The binder covered a surface of an esterase from Pseudomonadota made up of an exposed β-strand and the helices and loops flanking it. Every structure and every effect on binding described here was predicted by computation, not measured.

Target sequence: MILYLHGFRSGPQSQKVQALATRMAQRGLAAGFWCEQLSPVPLEAIALVEACIARCPTPPTLVGSSLGGFYATHLAEKHGLRAVVINPFVPYADFDQALFIGEHEMIYSPQRFHFTDAHAAQIAVLDTPRLSRPENFWLLAEAGDEVLDYHHALTRYAACRQTVLPGGDHSFTRWEDYLDAVIAFAGLAE

Starting minibinder: MKRKKLKLKNVEEPIDYEGGSLEDVKAFVKDEELAKKILKKIEEVLEELKDKEIEEIVIFKDNKLDELLEEEGVKEVTNVKVGDEFIYFVR

The binder had 91 residues, and all residues named with numbers above 100 belong to the target. Each variant was built on the incumbent, the best design up to that point.

## Variant 1: Leu69 and Val77

Leu69→Phe came with Val77→Gln. In binder helix 3, Leu69 had rested on target Val164 and Pro166, while Val77 in strand 3 had paired with the Val164 backbone. Relative to the starting design, the replacements seemed to strongly disfavor modelled complex formation and were dropped. No reliable pose emerged, so neither could be singled out.

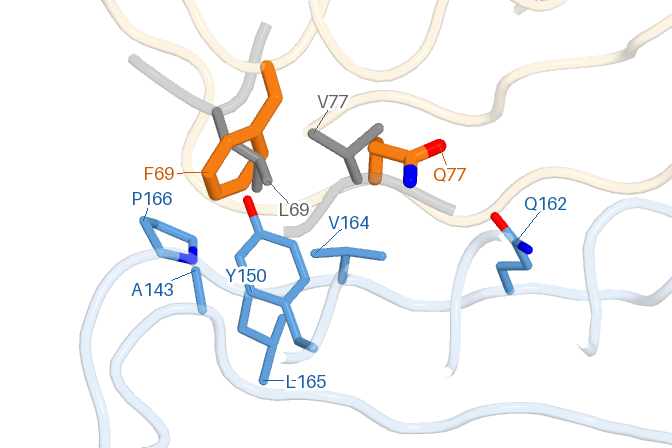
Leu69→Phe and Val77→Gln near target Val164 and Pro166, with old side chains gray, new ones orange and target residues blue. Dashes in these pictures mark polar contacts in a single prediction; the text counts only contacts that most of the models share.

## Variant 2: Thr78 and Lys81

Thr78→Val and Lys81→Glu altered strand 3. Thr78 had touched Arg161 and hydrogen-bonded to Thr163, while Lys81 had grazed Ala158. Following these replacements, the binder was predicted to bind about as tightly as the incumbent, which stayed. Val78 lay against both of threonine's partners, suggesting that shape could stand in for the hydroxyl. Binder Lys52 lost its hydrogen bond to the Asp177 backbone.

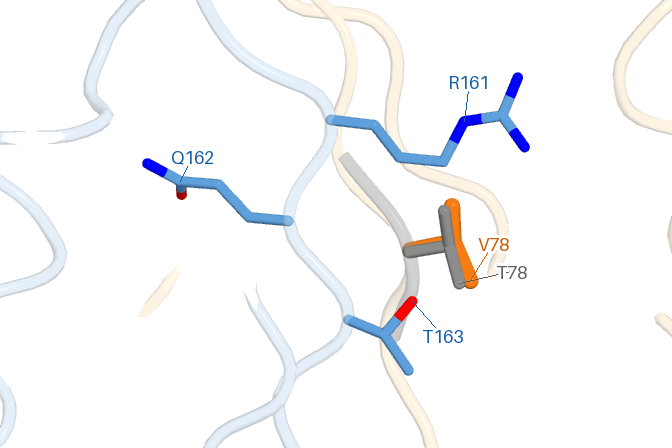
Thr78→Val beside target Arg161, Gln162 and Thr163.

## Variant 3: Glu48 and Thr78

Glu48→Gln changed the helix 2 residue salt-bridged to Arg161, and Thr78→Gly the residue contacting Arg161 and Thr163. This binder was computed to bind less readily and was set aside. Gln48 hydrogen-bonded to Arg161 and touched Phe185, and binder Val45 met Arg161, but Gly78 scarcely reached the target. The new contacts probably could not repay the lost charge pair and glycine's poor strand propensity.

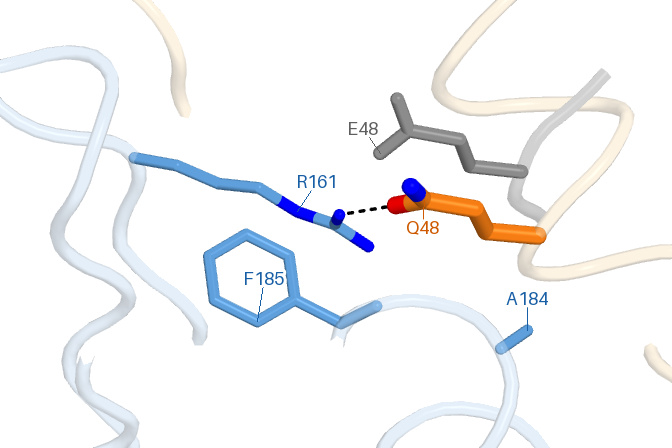
Glu48→Gln with target Arg161, Ala184 and Phe185.

## Variant 4: Asp66 and Val77

Asp66→Glu was paired with Val77→Leu. From helix 3, Asp66 had hydrogen-bonded to Tyr150 and His151, and Val77 had paired with Val164. Relative to the incumbent, the pair seemed to favor modelled complex formation and was carried forward. Glu66 bonded only to His151, Leu77 kept the backbone pairing, and binder Leu65 reached Gln162. These contacts did not clearly explain the gain.

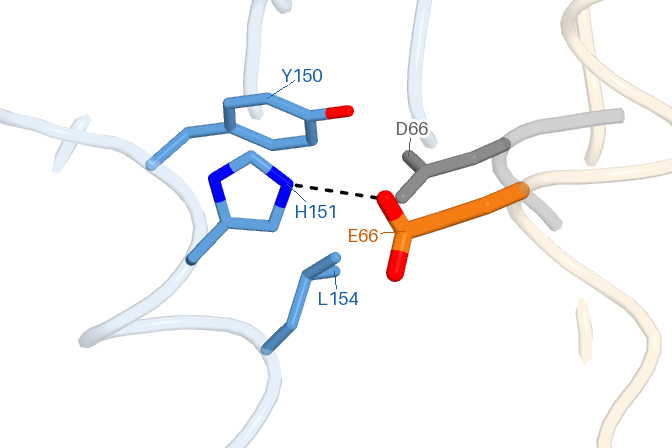
Asp66→Glu near target Tyr150, His151 and Leu154.

## Variant 5: Leu65 and Val80

Leu65→Phe and Val80→Leu enlarged two hydrophobic residues. Leu65 in helix 3 had lain against Leu154, Gln162 and Val164, and Val80 in strand 3 against Arg161. Afterwards the binder was expected to bind less tightly, so the incumbent stayed. Both residues kept the same partners, and the extra bulk may simply have fitted less comfortably.

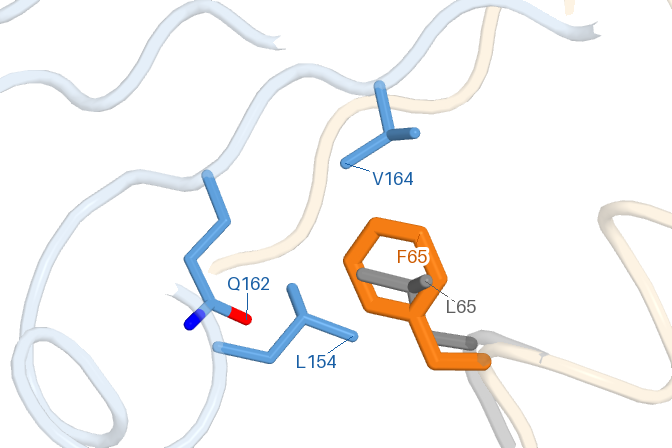
Leu65→Phe against target Leu154, Gln162 and Val164.

## Variant 6: Lys52 and Glu76

Lys52→Glu accompanied Glu76→Asp. Loop residue Lys52 had touched Asp177 and Tyr178, bonding to the Asp177 backbone. Glu76 in strand 3 had lain across Thr163, Leu165 and Tyr178, hydrogen-bonding to the tyrosine. The variant was predicted to bind far less readily and was discarded. Its pose was uncertain. A negative charge near Asp177, a shorter reach from position 76, or both may have been responsible.

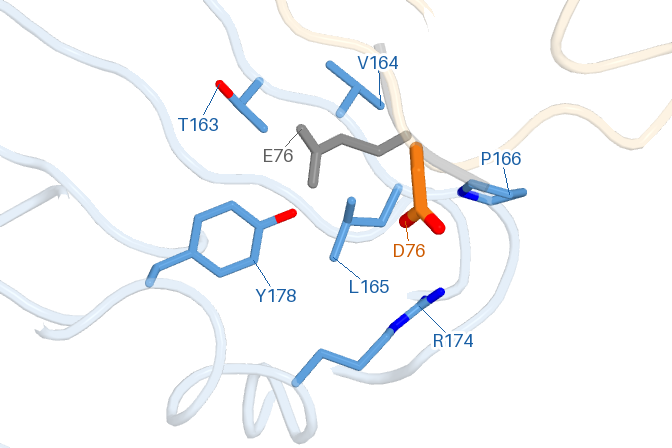
Glu76→Asp laid onto the incumbent's pose, near target Thr163, Leu165 and Tyr178.

## Variant 7: Leu69 and Val74

Leu69→Tyr came with Val74→Met. Leu69 had contacted Val164 and Pro166, and loop residue Val74 had only brushed Pro166. Compared with the incumbent, the pair appeared to strongly disfavor the predicted complex and was not kept. No dependable placement was found. This second aromatic at position 69 hinted at limited room, although methionine could have contributed.

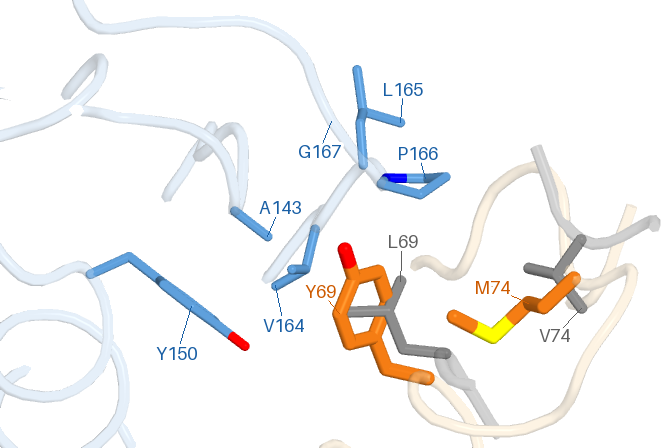
Leu69→Tyr and Val74→Met around target Tyr150, Val164 and Pro166.

## Variant 8: Lys75 and Glu76

Lys75→Met and Glu76→Phe changed neighbors in strand 3. Lys75 had skimmed Leu165, Pro166 and Arg174, whereas Glu76 had engaged Thr163, Leu165 and Tyr178. Following these replacements, computed binding was far weaker, and the incumbent stood. There was no trustworthy pose, but phenylalanine's inability to supply the hydrogen bond to Tyr178 was one plausible cause.

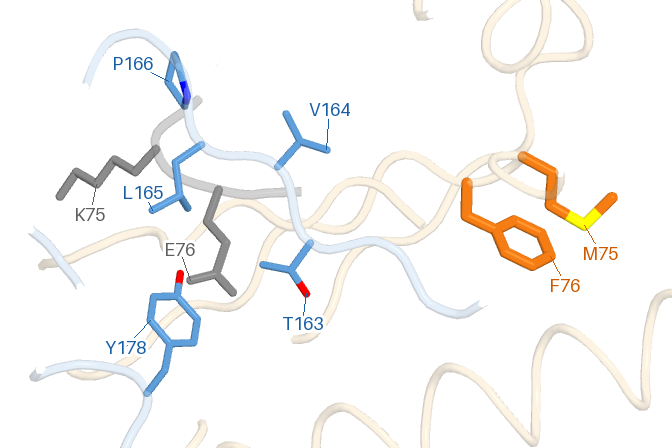
Glu76→Phe and Lys75→Met laid onto the incumbent's pose, near target Leu165, Pro166 and Tyr178.

## Variant 9: Asn79 and Lys81

Asn79→Tyr was combined with Lys81→Val. In strand 3, Asn79 had made two kinds of hydrogen bond to Gln162, one between backbones, and Lys81 had grazed Ala159. The binder was predicted to bind about as before, leaving the incumbent in place. Tyr79 kept those bonds and added one to the Ala158 backbone, while Val81 settled on Ala159. Binder Glu66 gained Leu154 as Leu65 lost Gln162. The added contacts brought no evident benefit.

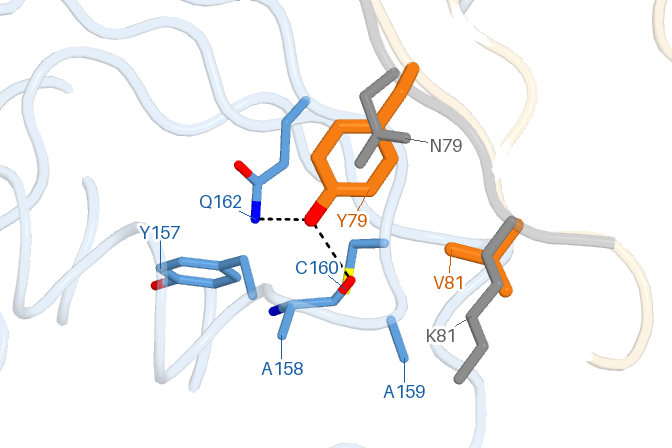
Asn79→Tyr and Lys81→Val beside target Ala158, Ala159 and Gln162.

## Variant 10: Leu65 and Phe86

Leu65→Val came with Phe86→Val. Leu65 had touched Leu154, Gln162 and Val164, while Phe86 in strand 4 had no persistent target contact. Relative to the incumbent, the pair seemed to favor modelled complex formation, and both were adopted. Val65 retained Leu154 and Val164, and Val86 stayed off the interface. Binder Lys81 settled on Ala159, Lys52 lost its Asp177 bond and Tyr178 contact, and Asp51 no longer lay close to Asp180. A small shift may have eased that charge repulsion, though neither replacement could be credited alone.

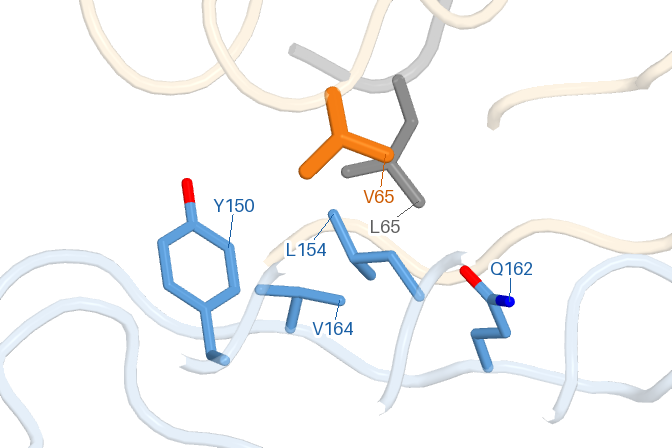
Leu65→Val with target Leu154, Gln162 and Val164.

## Variant 11: Leu69 and Thr78

Leu69→Trp was paired with Thr78→Ser. Leu69 had sat on Val164 and Pro166, and Thr78 had hydrogen-bonded to Thr163. After these replacements the binder was expected to bind far less tightly and was dropped. No pose could be trusted. Serine still offered a hydroxyl, so suspicion fell mainly on another bulky ring at position 69.

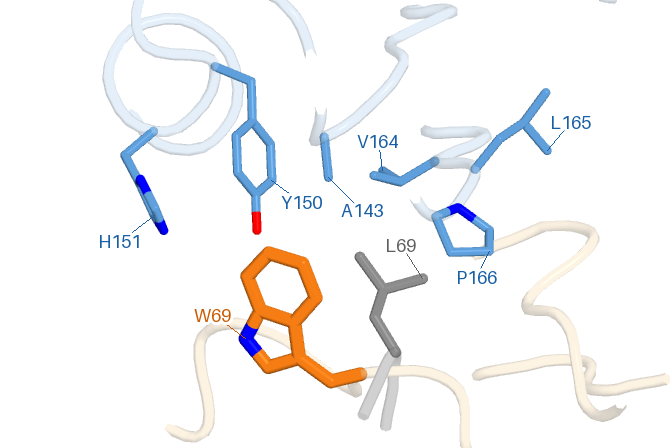
Leu69→Trp laid onto the incumbent's pose, near target Tyr150, Val164 and Pro166.

## Variant 12: Glu66 and Leu77

Glu66→Asp accompanied Leu77→Ile. By now Glu66 only brushed Tyr150 and His151, while Leu77 paired with the Val164 backbone. This binder was predicted to bind more readily and became the incumbent. Asp66 regained both hydrogen bonds and leaned on His151, Ile77 kept the pairing, and binder Leu69 exchanged Val164 for Tyr150. The restored bonds and isoleucine's preference for strands may both have helped, although variant 4 had improved while giving up aspartate.

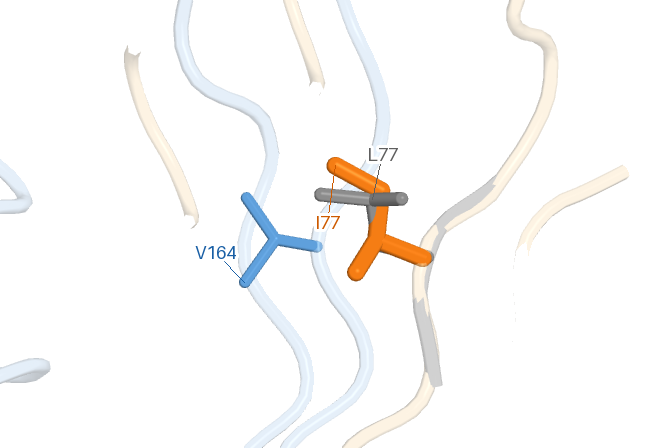
Leu77→Ile opposite target Val164.

## Variant 13: Val74 and Glu76

Val74→Tyr came with Glu76→Phe. Val74 had hardly reached Pro166, while Glu76 had contacted Thr163, Leu165 and Tyr178. Against the incumbent, the pair seemed to strongly disfavor computed complex formation and was rejected. The pose was unresolved. Phe76 had now fared poorly with two different partners, making it the likelier cause.

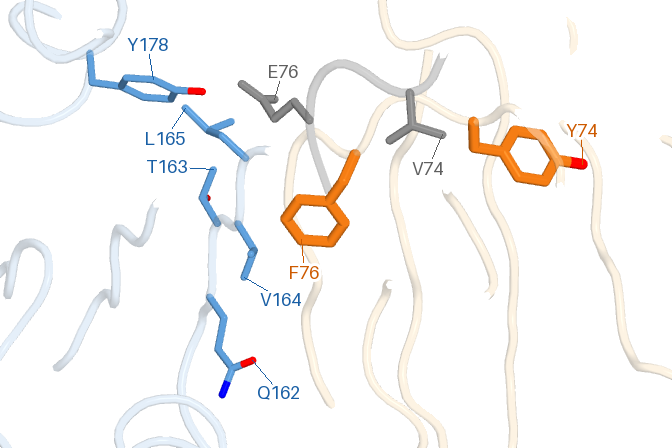
Glu76→Phe and Val74→Tyr laid onto the incumbent's pose, near target Thr163, Leu165 and Tyr178.

## Variant 14: Val45 and Glu76

Val45→Met changed a helix 2 residue in light contact with Arg161, and Glu76→Arg changed the hydrogen-bond partner of Tyr178. Following both, predicted binding was far weaker, and neither was kept. No reliable complex was obtained. Arginine, longer and oppositely charged, probably could not fill glutamate's role as an acceptor.

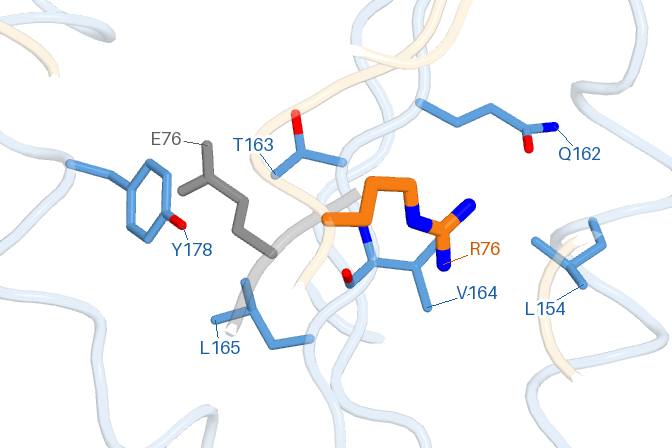
Glu76→Arg laid onto the incumbent's pose, near target Thr163, Leu165 and Tyr178.

## Variant 15: Thr78 and Lys81

Thr78→Leu was combined with Lys81→Phe. Thr78 had touched Arg161 and bonded to Thr163, and Lys81 had rested on Ala159. The variant was computed to bind far less readily and was discarded. Phe81 spread over Ala158, Ala159 and Cys160, while Leu78 kept only Arg161. Unlike valine earlier, leucine lacked β-branching and lost Thr163 altogether, which may have outweighed the ring's new contacts.

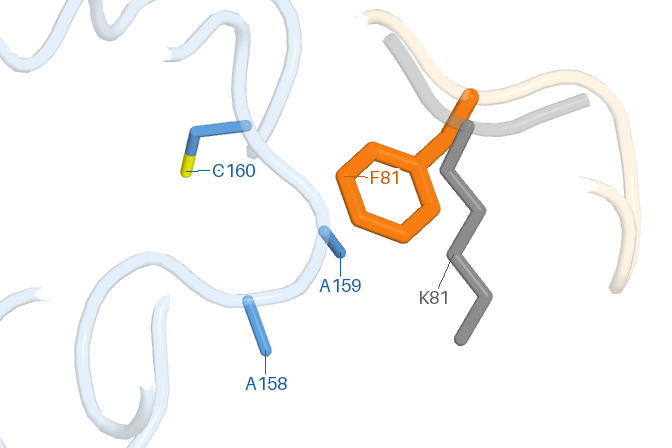
Lys81→Phe beside target Ala158, Ala159 and Cys160.

## Variant 16: Val65 and Asp66

Val65→Asn and Asp66→Met altered helix 3, where Val65 had covered Leu154 and Val164, and Asp66 had bonded to Tyr150 and His151. Relative to the incumbent, they appeared to strongly disfavor the modelled complex and were dropped. Asn65 hydrogen-bonded to Gln162 instead, Met66 merely leaned on His151, and binder Leu69 regained Val164. Each new side chain probably had a polarity unsuited to the patch facing it.

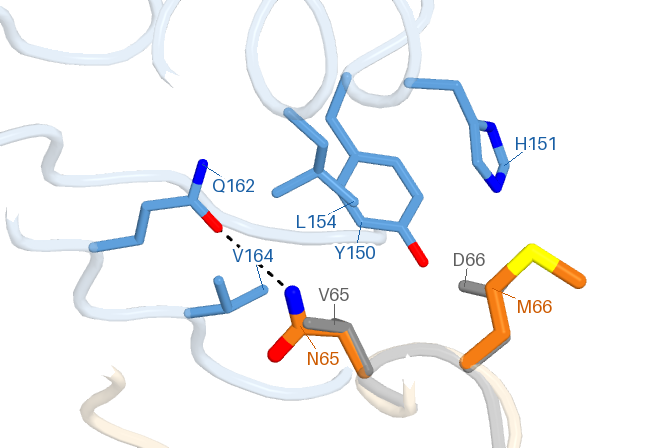
Val65→Asn and Asp66→Met near target Tyr150, His151, Leu154 and Gln162.

## Variant 17: Glu76 and Thr78

Glu76→Val and Thr78→Leu replaced the residues hydrogen-bonded to Tyr178 and Thr163, respectively. Afterwards the binder was expected to bind far less tightly, and the incumbent remained. No credible pose resulted. Neither side chain could form those bonds, and Leu78 had already appeared in a poor variant, so both may have contributed.

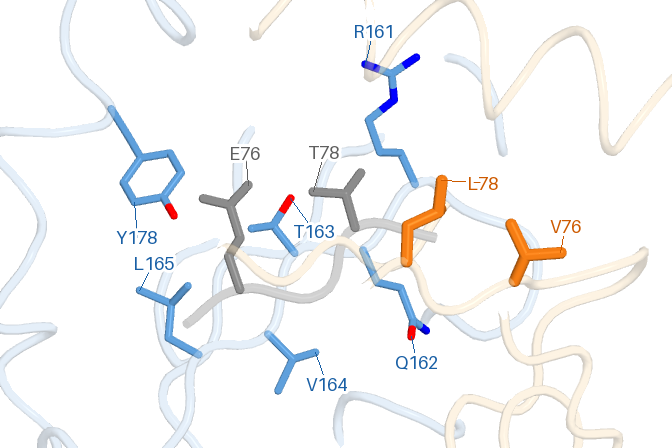
Glu76→Val and Thr78→Leu laid onto the incumbent's pose, near target Arg161, Thr163 and Tyr178.

## Variant 18: Glu76 and Ile77

Glu76→Asp came with Ile77→Val. Glu76 had spanned Thr163, Leu165 and Tyr178, and Ile77 had paired with Val164. This binder was predicted to bind less readily and was not adopted. Both hydrogen bonds survived, but Asp76 no longer packed against Tyr178. Binder Leu69 traded Tyr150 for Val164 and Leu165, and Lys52 regained its Asp177 bond. The shorter side chains probably filled the interface less well.

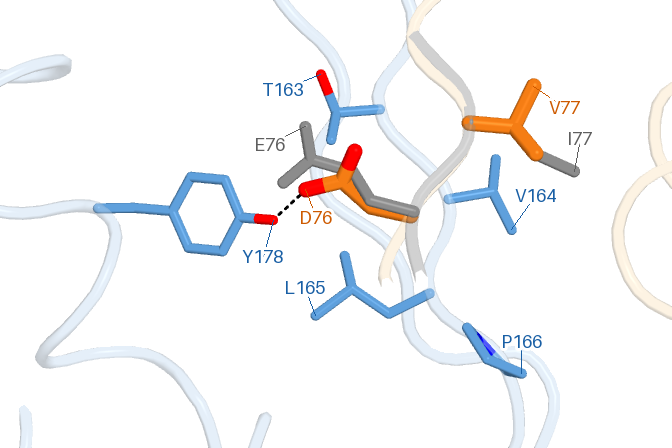
Glu76→Asp and Ile77→Val with target Thr163, Val164, Leu165 and Tyr178.

## What the predictions favored

Variant 12 was the best overall, with far better predicted binding than the start. It carried Leu65→Val, Val77→Ile and Phe86→Val, position 66 having returned to aspartate.

Final sequence: MKRKKLKLKNVEEPIDYEGGSLEDVKAFVKDEELAKKILKKIEEVLEELKDKEIEEIVIFKDNKVDELLEEEGVKEITNVKVGDEVIYFVR

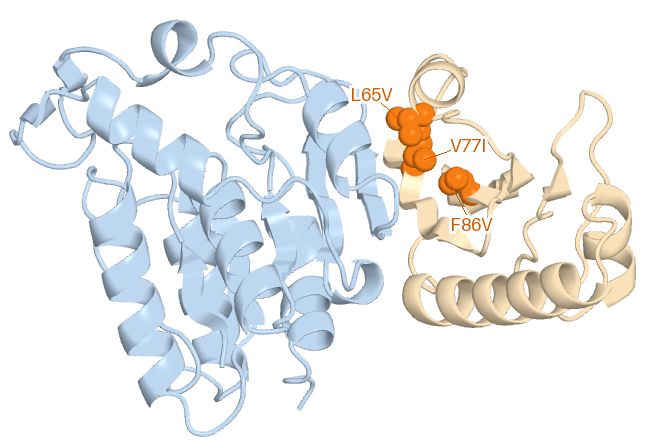
The final complex, with the target pale blue, the binder pale orange and side chains that differ from the start as orange spheres.

The predictions favored a binder strand paired with the target's strand, through the backbones of Ile77 with Val164 and Asn79 with Gln162. Along it, they favored glutamate at position 76, long enough both to pack against Tyr178 and to hydrogen-bond with it, and a small β-branched residue at 78. Target Arg161 was best met by acidic Glu48 and compact Val80. In helix 3, the preferred arrangement was a small hydrophobic residue at 65 over Leu154 and Val164, an acid at 66 facing Tyr150 and His151, and leucine at 69 beside Pro166.

Because replacements came in pairs, the cautions remained inferences. The predictions disfavored variants with aromatics at 69, a bulky or polar residue at 65, glycine or leucine at 78, no acid at 48 or 66, or any tested substitute for Glu76. Positions 79 and 81 tolerated some change, but extra contacts there brought no predicted gain.